The target is a DUF1805 domain-containing protein from the Terrabacteria group.

Target sequence: MITVNPLEVEGMFFTAITVELPKTNLLMISNEIGYIMCGALDVDLLNDKLKDRDVIAARAVGVKTIDELLHAPLQKITDASKAFGWEVGMIGKDALIKIS

Starting nanobody, numbered sequentially along the chain: QVQLQESGGGLVQAGGSLRLSCTTSGFTDSLRVVSWFRQAPGEEREFVGAIRIKADTTDYADSVKGRFTISRDNAKNTFYLQMNSLKTEDTAVYYCAAQARLKRSLSDYEDYDYWGQGTQVTVSS

Folding the sequences together gives this model.
Amino acid sequence: MITVNPLEVEGMFFTAITVELPKTNLLMISNEIGYIMCGALDVDLLNDKLKDRDVIAARAVGVKTIDELLHAPLQKITDASKAFGWEVGMIGKDALIKIS
Amino acid sequence: QVQLQESGGGLVQAGGSLRLSCTTSGFTDSLRVVSWFRQAPGEEREFVGAIRIKADTTDYADSVKGRFTISRDNAKNTFYLQMNSLKTEDTAVYYCAAQARLKRSLSDYEDYDYWGQGTQVTVSS
């Protein structure tokens, strides 16, 4: 099952996406600037082989729901996301505010 | 319905310093980015630096990194460009500009919704 919902953070809207797959859930919260995602995101690929795309992204691991993703610490971030003040360990909600 | 007004331009000797101000008024809560651009005679507008308001981060063109600093005073609705170690090639009209919606890139002047009228900076040798 795929769900797509608006998610409000501090009066600003994001898109929350859940994809239920066999034995895994994909979770993403995004706007037109960047996104945070569950542990399936290959952050190293974005930083190394796709560096020229300047992707604003981060992942949190061990999350099973959008609410967990929103409140989890970021485990890896892209180099480009540092321009928006993102840091490893930052709570997902706080990262989203910085790109709102 | 946002107005920007620059001030603080003038004549300064090479190696000197100058601080420009950009006072914002009107519907300023909508602003996401404030930037400085400059334009020398016969050239296109060139990105100088910006502050992302929600992120509270700054970014600079390579030509000014380490010499120029952007700051703000929220009580005065004013953004500053501190220019140190000025060079003759810094001579230009300096503009402040603002985005009401955040973009991934800061350097495209076509992405800016509001502009000041500009202030002349002249660096003499």

All structures and outcomes described here are computed predictions, and none has been measured.

The first step is K54R in the binder's CDR2, where Lys54 only grazes target Ile97, Lys98 and Ser100. Predicted affinity increases over the starting design. Arg54 hydrogen-bonds to target Ser100 and the backbone of Glu10, probably helped by its longer reach. This variant becomes the template, the best design so far, on which each step is built and against which it is judged.

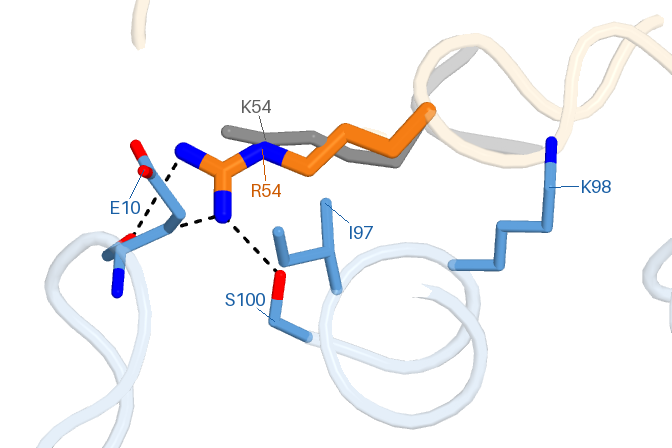
K54R beside target Glu10, Ile97, Lys98 and Ser100, with the old side chain gray, the new one orange and target residues blue. Here and below, any dashes link polar atoms that lie close in one sampled model; only those that persist from model to model count as bonds in the text.

K103I replaces a CDR3 lysine that brushes target Ile33. In predicted binding, the variant is severely impaired. It has no reliable pose, and the faint original contact does not explain so large a loss. Lys103 stays.

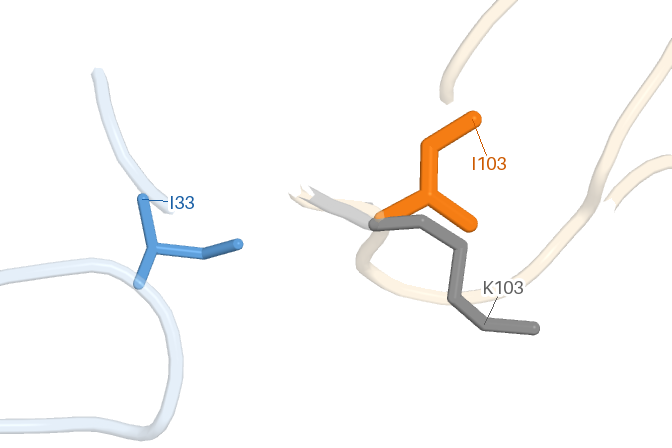
K103I beside target Ile33.

T57I changes a CDR2 threonine that hydrogen-bonds to the backbone of target Ala83 and rests against Ala83 and Phe84. The variant is expected to fall far short of the template, and its placement is uncertain. Isoleucine is larger and has no hydroxyl, so it probably forfeits the hydrogen bond.

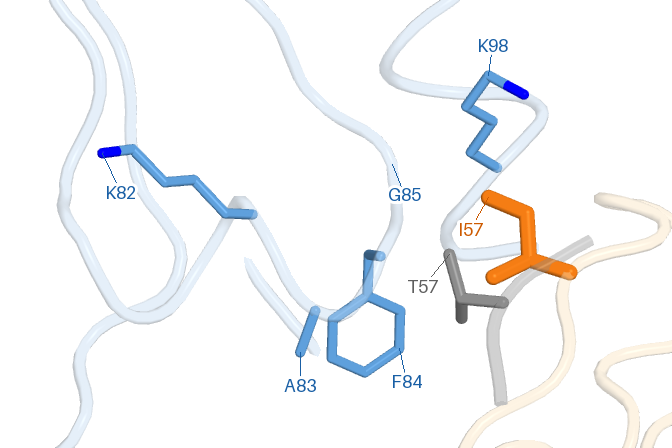
T57I with target Lys82, Ala83, Phe84 and Gly85.

A55V enlarges a CDR2 alanine that sits against target Phe84. Modelled affinity drops sharply, and no dependable complex emerges. The space beside the aromatic ring may be too tight for a branched side chain.

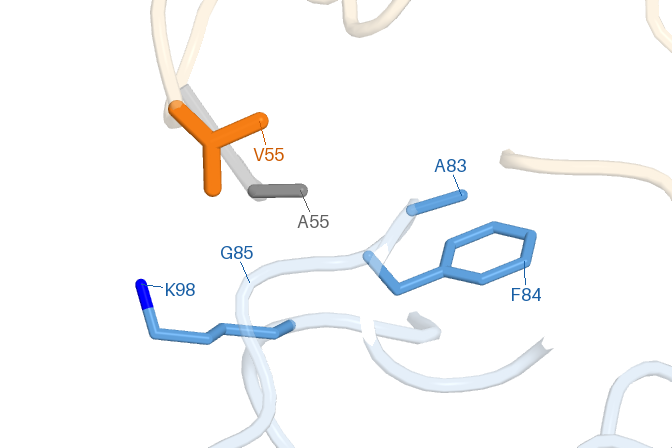
A55V with target Ala83, Phe84, Gly85 and Lys98.

R52W+R104I removes two binder arginines. Arg52 in CDR2 hydrogen-bonds to the backbone of target Ala83 and lies against Phe84, while Arg104 in CDR3 bonds to the backbone of target Glu32. Predicted binding is badly impaired, with no trustworthy pose. Lost backbone bonds may contribute, but this step cannot separate the substitutions, and neither is kept.

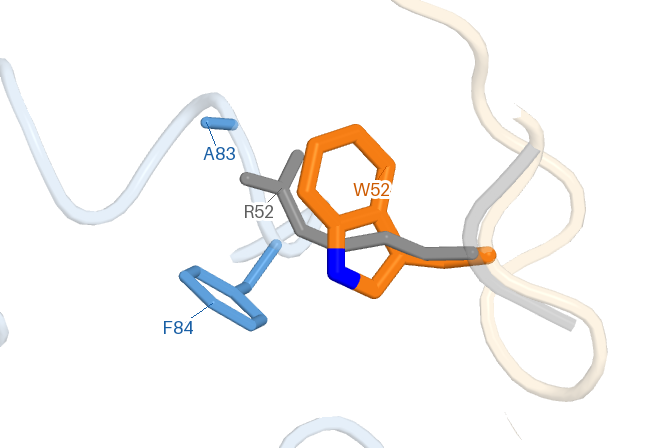
R52W overlaid on the template pose, with target Ala83 and Phe84.

R54Q+T57N puts amides in place of binder Arg54, which bonds to target Glu10 and Ser100, and binder Thr57, which engages target Ala83 and Phe84. The variant is expected to bind far more weakly than the template and cannot be placed reliably. Both new residues can form hydrogen bonds, so reach or shape may matter at one or both sites.

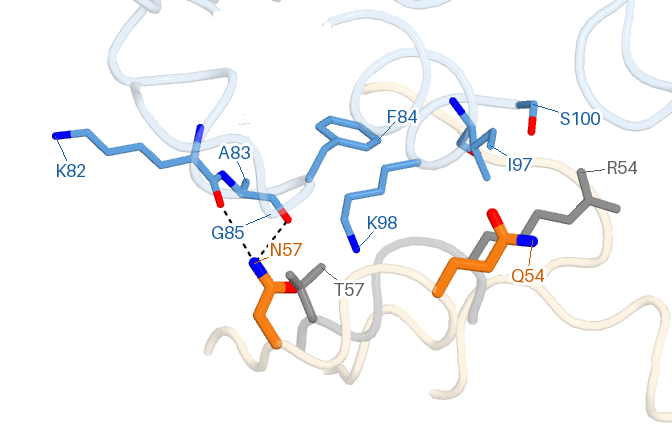
R54Q+T57N with target Ala83, Phe84, Lys98 and Ser100.

R104I+S105Y alters CDR3, where Arg104 bonds to the backbone of target Glu32 and Ser105 has no lasting contact. Computed affinity increases. Ile104 packs against target Ile33, Tyr105 both leans on and hydrogen-bonds to target Asp54, and binder Arg52 gains packing with target Ala83. Either substitution could supply the benefit, and both join K54R in the template. Since Ile104 is tolerated here, R52W is the likelier cause of the loss with R52W+R104I.

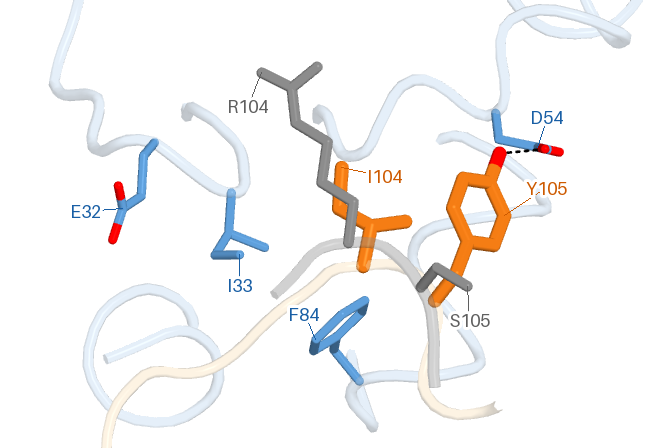
R104I+S105Y with target Glu32, Ile33, Asp54 and Phe84.

K103V+I104H replaces binder Lys103, which skims target Ile33 and Phe84, and binder Ile104, which lies against Ile33. Binding is predicted to be greatly impaired, and the pose is unresolved. The more polar histidine may suit Ile33 poorly, but valine could also be responsible, given the result with the similarly branched K103I.

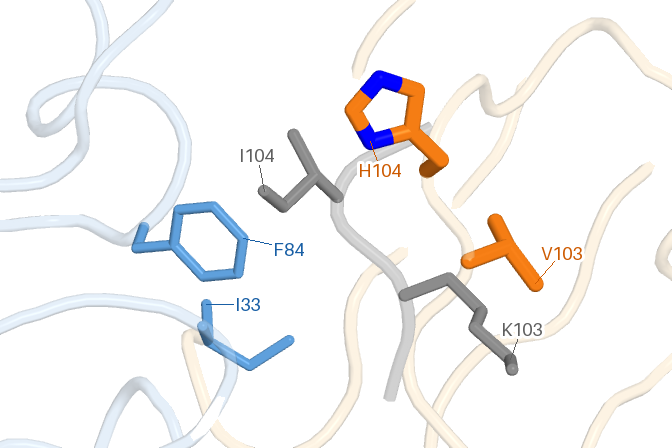
K103V+I104H beside target Ile33 and Phe84.

R54K+R101E acts on two binder loops. In the current template, Arg54 contacts target Met12 and hydrogen-bonds to Ser100, while Arg101 in CDR3 forms a salt bridge with target Glu32. The variant is expected to trail the template by a wide margin. Lys54 rests on target Lys98, Glu101 finds no stable partner, and binder Arg52 loses its packing with target Ala83. Repulsion from Glu32 is a plausible cause, although the step also undoes the favorable K54R.

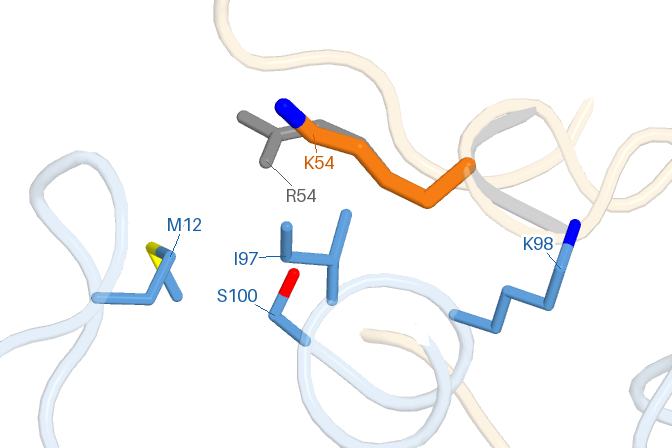
R54K with target Met12, Ile97, Lys98 and Ser100.

R52Y+A55Q changes two CDR2 residues that touch target Phe84, with Arg52 also packing against target Ala83 and bonding to its backbone. Predicted affinity falls steeply, leaving no credible pose. Tyrosine may fail to reproduce the arginine's bond, or glutamine may crowd the target's ring.

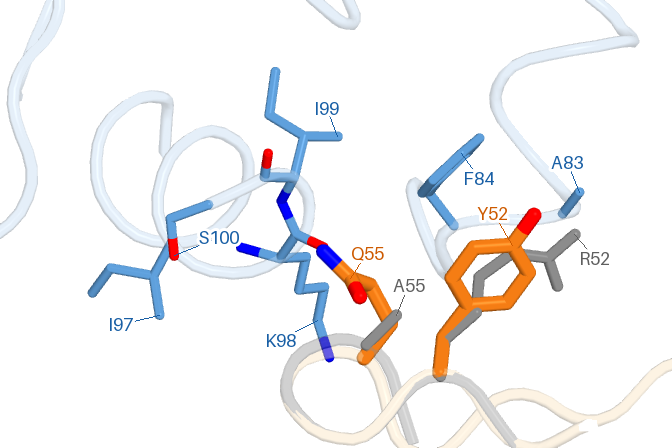
R52Y+A55Q overlaid on the template pose, with target Ala83, Phe84 and Lys98.

R32L+A55G replaces Arg32 in CDR1, in marginal contact with target Met12 and Ser100, and removes the methyl that binder Ala55 sets against target Phe84. Modelled binding is heavily impaired, and the arrangement of the complex is uncertain. Glycine may cost packing and loosen CDR2, though an effect of R32L cannot be excluded.

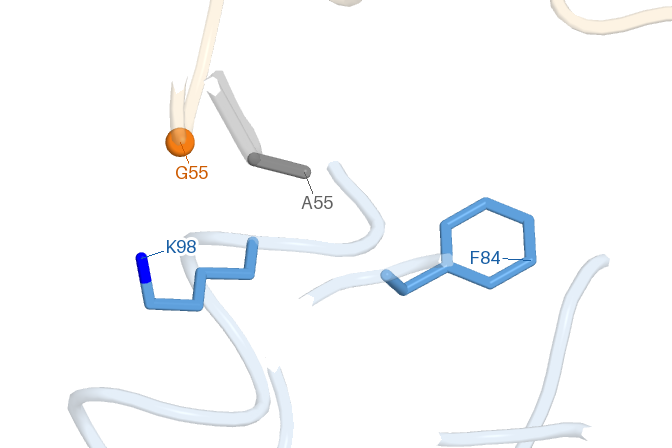
A55G overlaid on the template pose, with target Phe84 and Lys98.

L102D+Y105I affects CDR3, where Leu102 nestles among target Ile33, Phe84 and Ile99, and Tyr105 touches and hydrogen-bonds to target Asp54. The variant is expected to bind much less well than the template, and no reliable pose is found. Burying a carboxylate among nonpolar residues is probably costly, and isoleucine lacks the tyrosine hydroxyl, so either change could account for the loss.

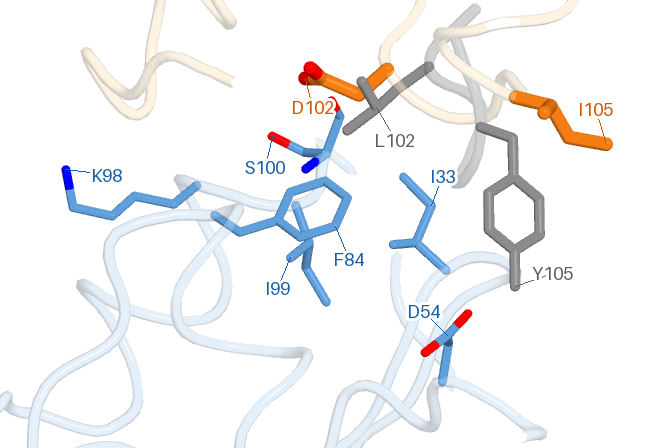
L102D+Y105I with target Ile33, Asp54, Phe84 and Ile99.

L102T puts a smaller, neutral polar residue in place of the same leucine, against target Ile33, Phe84 and Ile99. Predicted affinity increases. Thr102 keeps the contacts with Ile33 and Phe84, gives up Ile99 and hydrogen-bonds to the backbone of target Ser100. Elsewhere in the binder, Ile104 gains packing with target Ile56, while Arg52 and Arg54 lose theirs with target Ala83 and Met12, respectively. Threonine seems to suit a site where nonpolar side chains border an accessible backbone, and it enters the template.

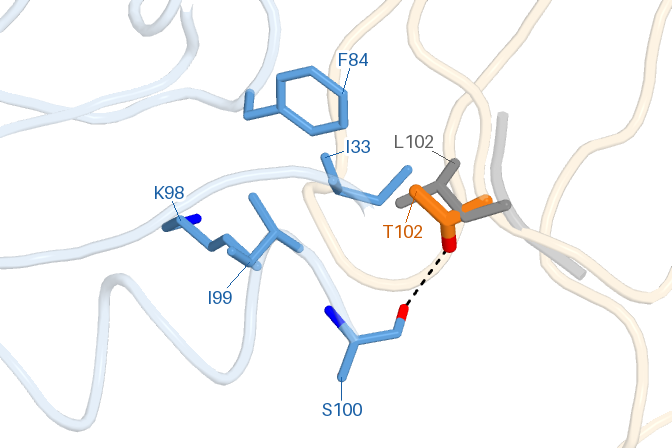
L102T with target Ile33, Phe84, Ile99 and Ser100.

R52L changes only the binder arginine that bonds to the backbone of target Ala83 and lies along Phe84. In computed binding, the variant is severely impaired and lacks a convincing pose. A leucine side chain can pack but cannot donate a hydrogen bond, which suggests that nonpolar contact alone is insufficient here.

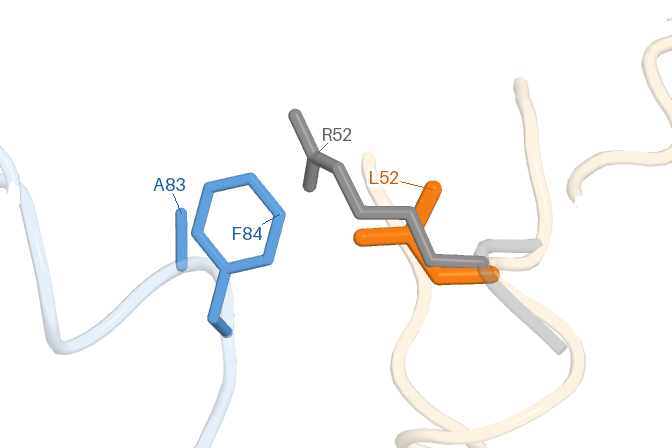
R52L overlaid on the template pose, with target Ala83 and Phe84.

A55D adds a charge at binder Ala55, which now touches target Phe84 and Lys98 and hydrogen-bonds to Lys98 through its own backbone. The variant is expected to fall far below the template, with no well-defined placement. Despite the nearby lysine, aspartate is probably too large or too polar for the space beside Phe84.

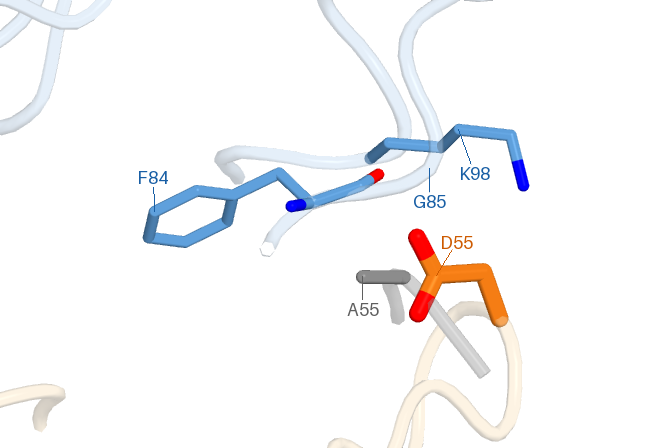
A55D with target Phe84, Gly85 and Lys98.

A55V+I104M changes that same alanine along with binder Ile104, which contacts target Ile33 and Ile56. Modelled affinity decreases greatly, and the new contacts cannot be read with confidence. A55V alone causes a large loss on an earlier template, so this step says little about methionine at position 104.

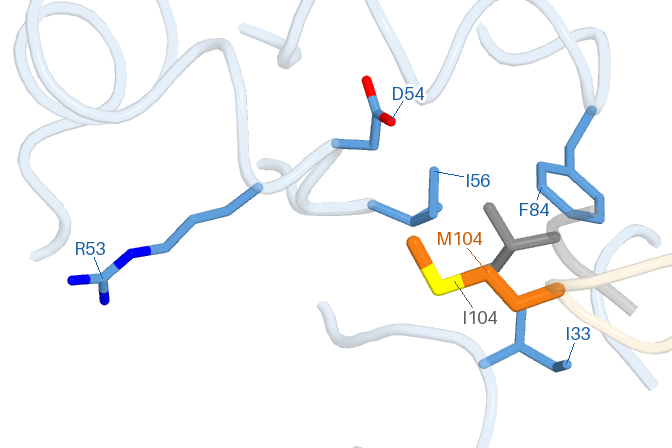
I104M with target Ile33, Arg53, Asp54 and Ile56.

T57Y places an aromatic ring where binder Thr57 bonds to the backbone of target Ala83 and fits against Ala83 and Phe84. Predicted binding is strongly impaired. Tyr57 still touches Ala83, but the hydrogen bond and the Phe84 contact are gone, and binder Ile104 loses target Ile56. A hydroxyl apparently helps only when held close to the main chain, as in threonine.

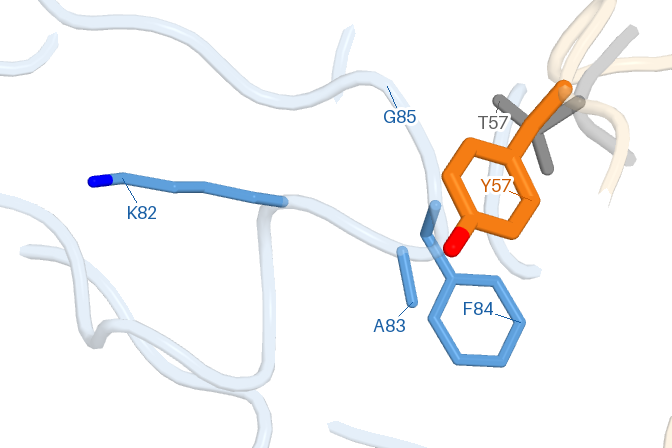
T57Y with target Lys82, Ala83, Phe84 and Gly85.

R54M+K103R replaces binder Arg54, which now only hydrogen-bonds to target Ser100, and binder Lys103, which lightly touches target Ile33 and Phe84. The variant is expected to surpass the template in binding. Met54 packs against target Met12 and Ser100, Arg103 stays as peripheral as the lysine, and binder Ile104 loses its contact with target Ile33. Packing by the long, flexible methionine may outweigh the lost hydrogen bond, but neither substitution is tested alone. Both are kept.

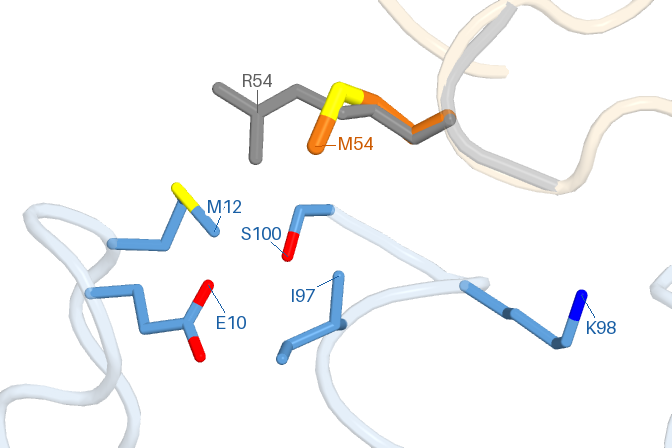
R54M with target Glu10, Met12, Lys98 and Ser100.

This last variant is the best overall. It carries K54M+L102T+K103R+R104I+S105Y relative to the starting nanobody and is predicted to bind far better.

Final sequence: QVQLQESGGGLVQAGGSLRLSCTTSGFTDSLRVVSWFRQAPGEEREFVGAIRIMADTTDYADSVKGRFTISRDNAKNTFYLQMNSLKTEDTAVYYCAAQARTRIYLSDYEDYDYWGQGTQVTVSS

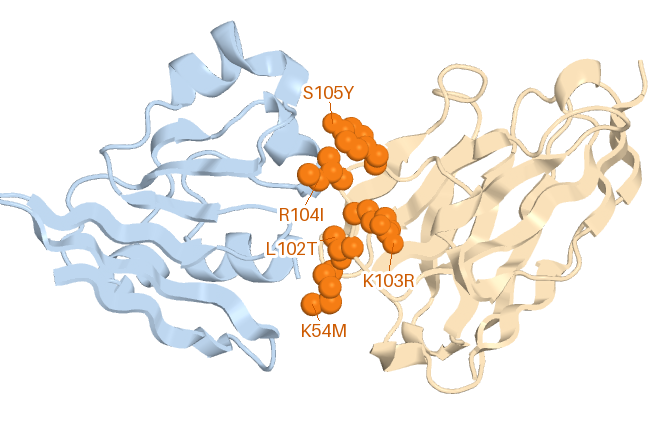
The final complex, with the target pale blue, the binder pale orange and side chains that differ from the start as orange spheres.

The predictions favor a binder whose CDR2 fits closely around target Ala83 and Phe84. Binder Arg52 and Thr57 each combine packing with a hydrogen bond to the target backbone, and the small Ala55 lies against target Phe84 and Lys98. Every variant that alters one of these three fares far worse. Binder position 54 is more adaptable and appears to prefer a long side chain that reaches target Ser100 and Met12, either arginine or, alongside Arg103, methionine.

In CDR3, the favored design has a positive Arg101 facing target Glu32, and a compact Thr102 that touches target Ile33 and Phe84 while bonding to the Ser100 backbone. Nonpolar Ile104 near target Ile56 and hydrogen-bonding Tyr105 at target Asp54 are supported as a pair. The predictions argue against added bulk at binder positions 55 and 57, loss of the hydrogen-bonding groups at 52 and 57, and a branched hydrophobic residue in place of lysine or arginine at 103. Acidic residues at 101 and 102 also look unfavorable, although that evidence comes only from paired substitutions.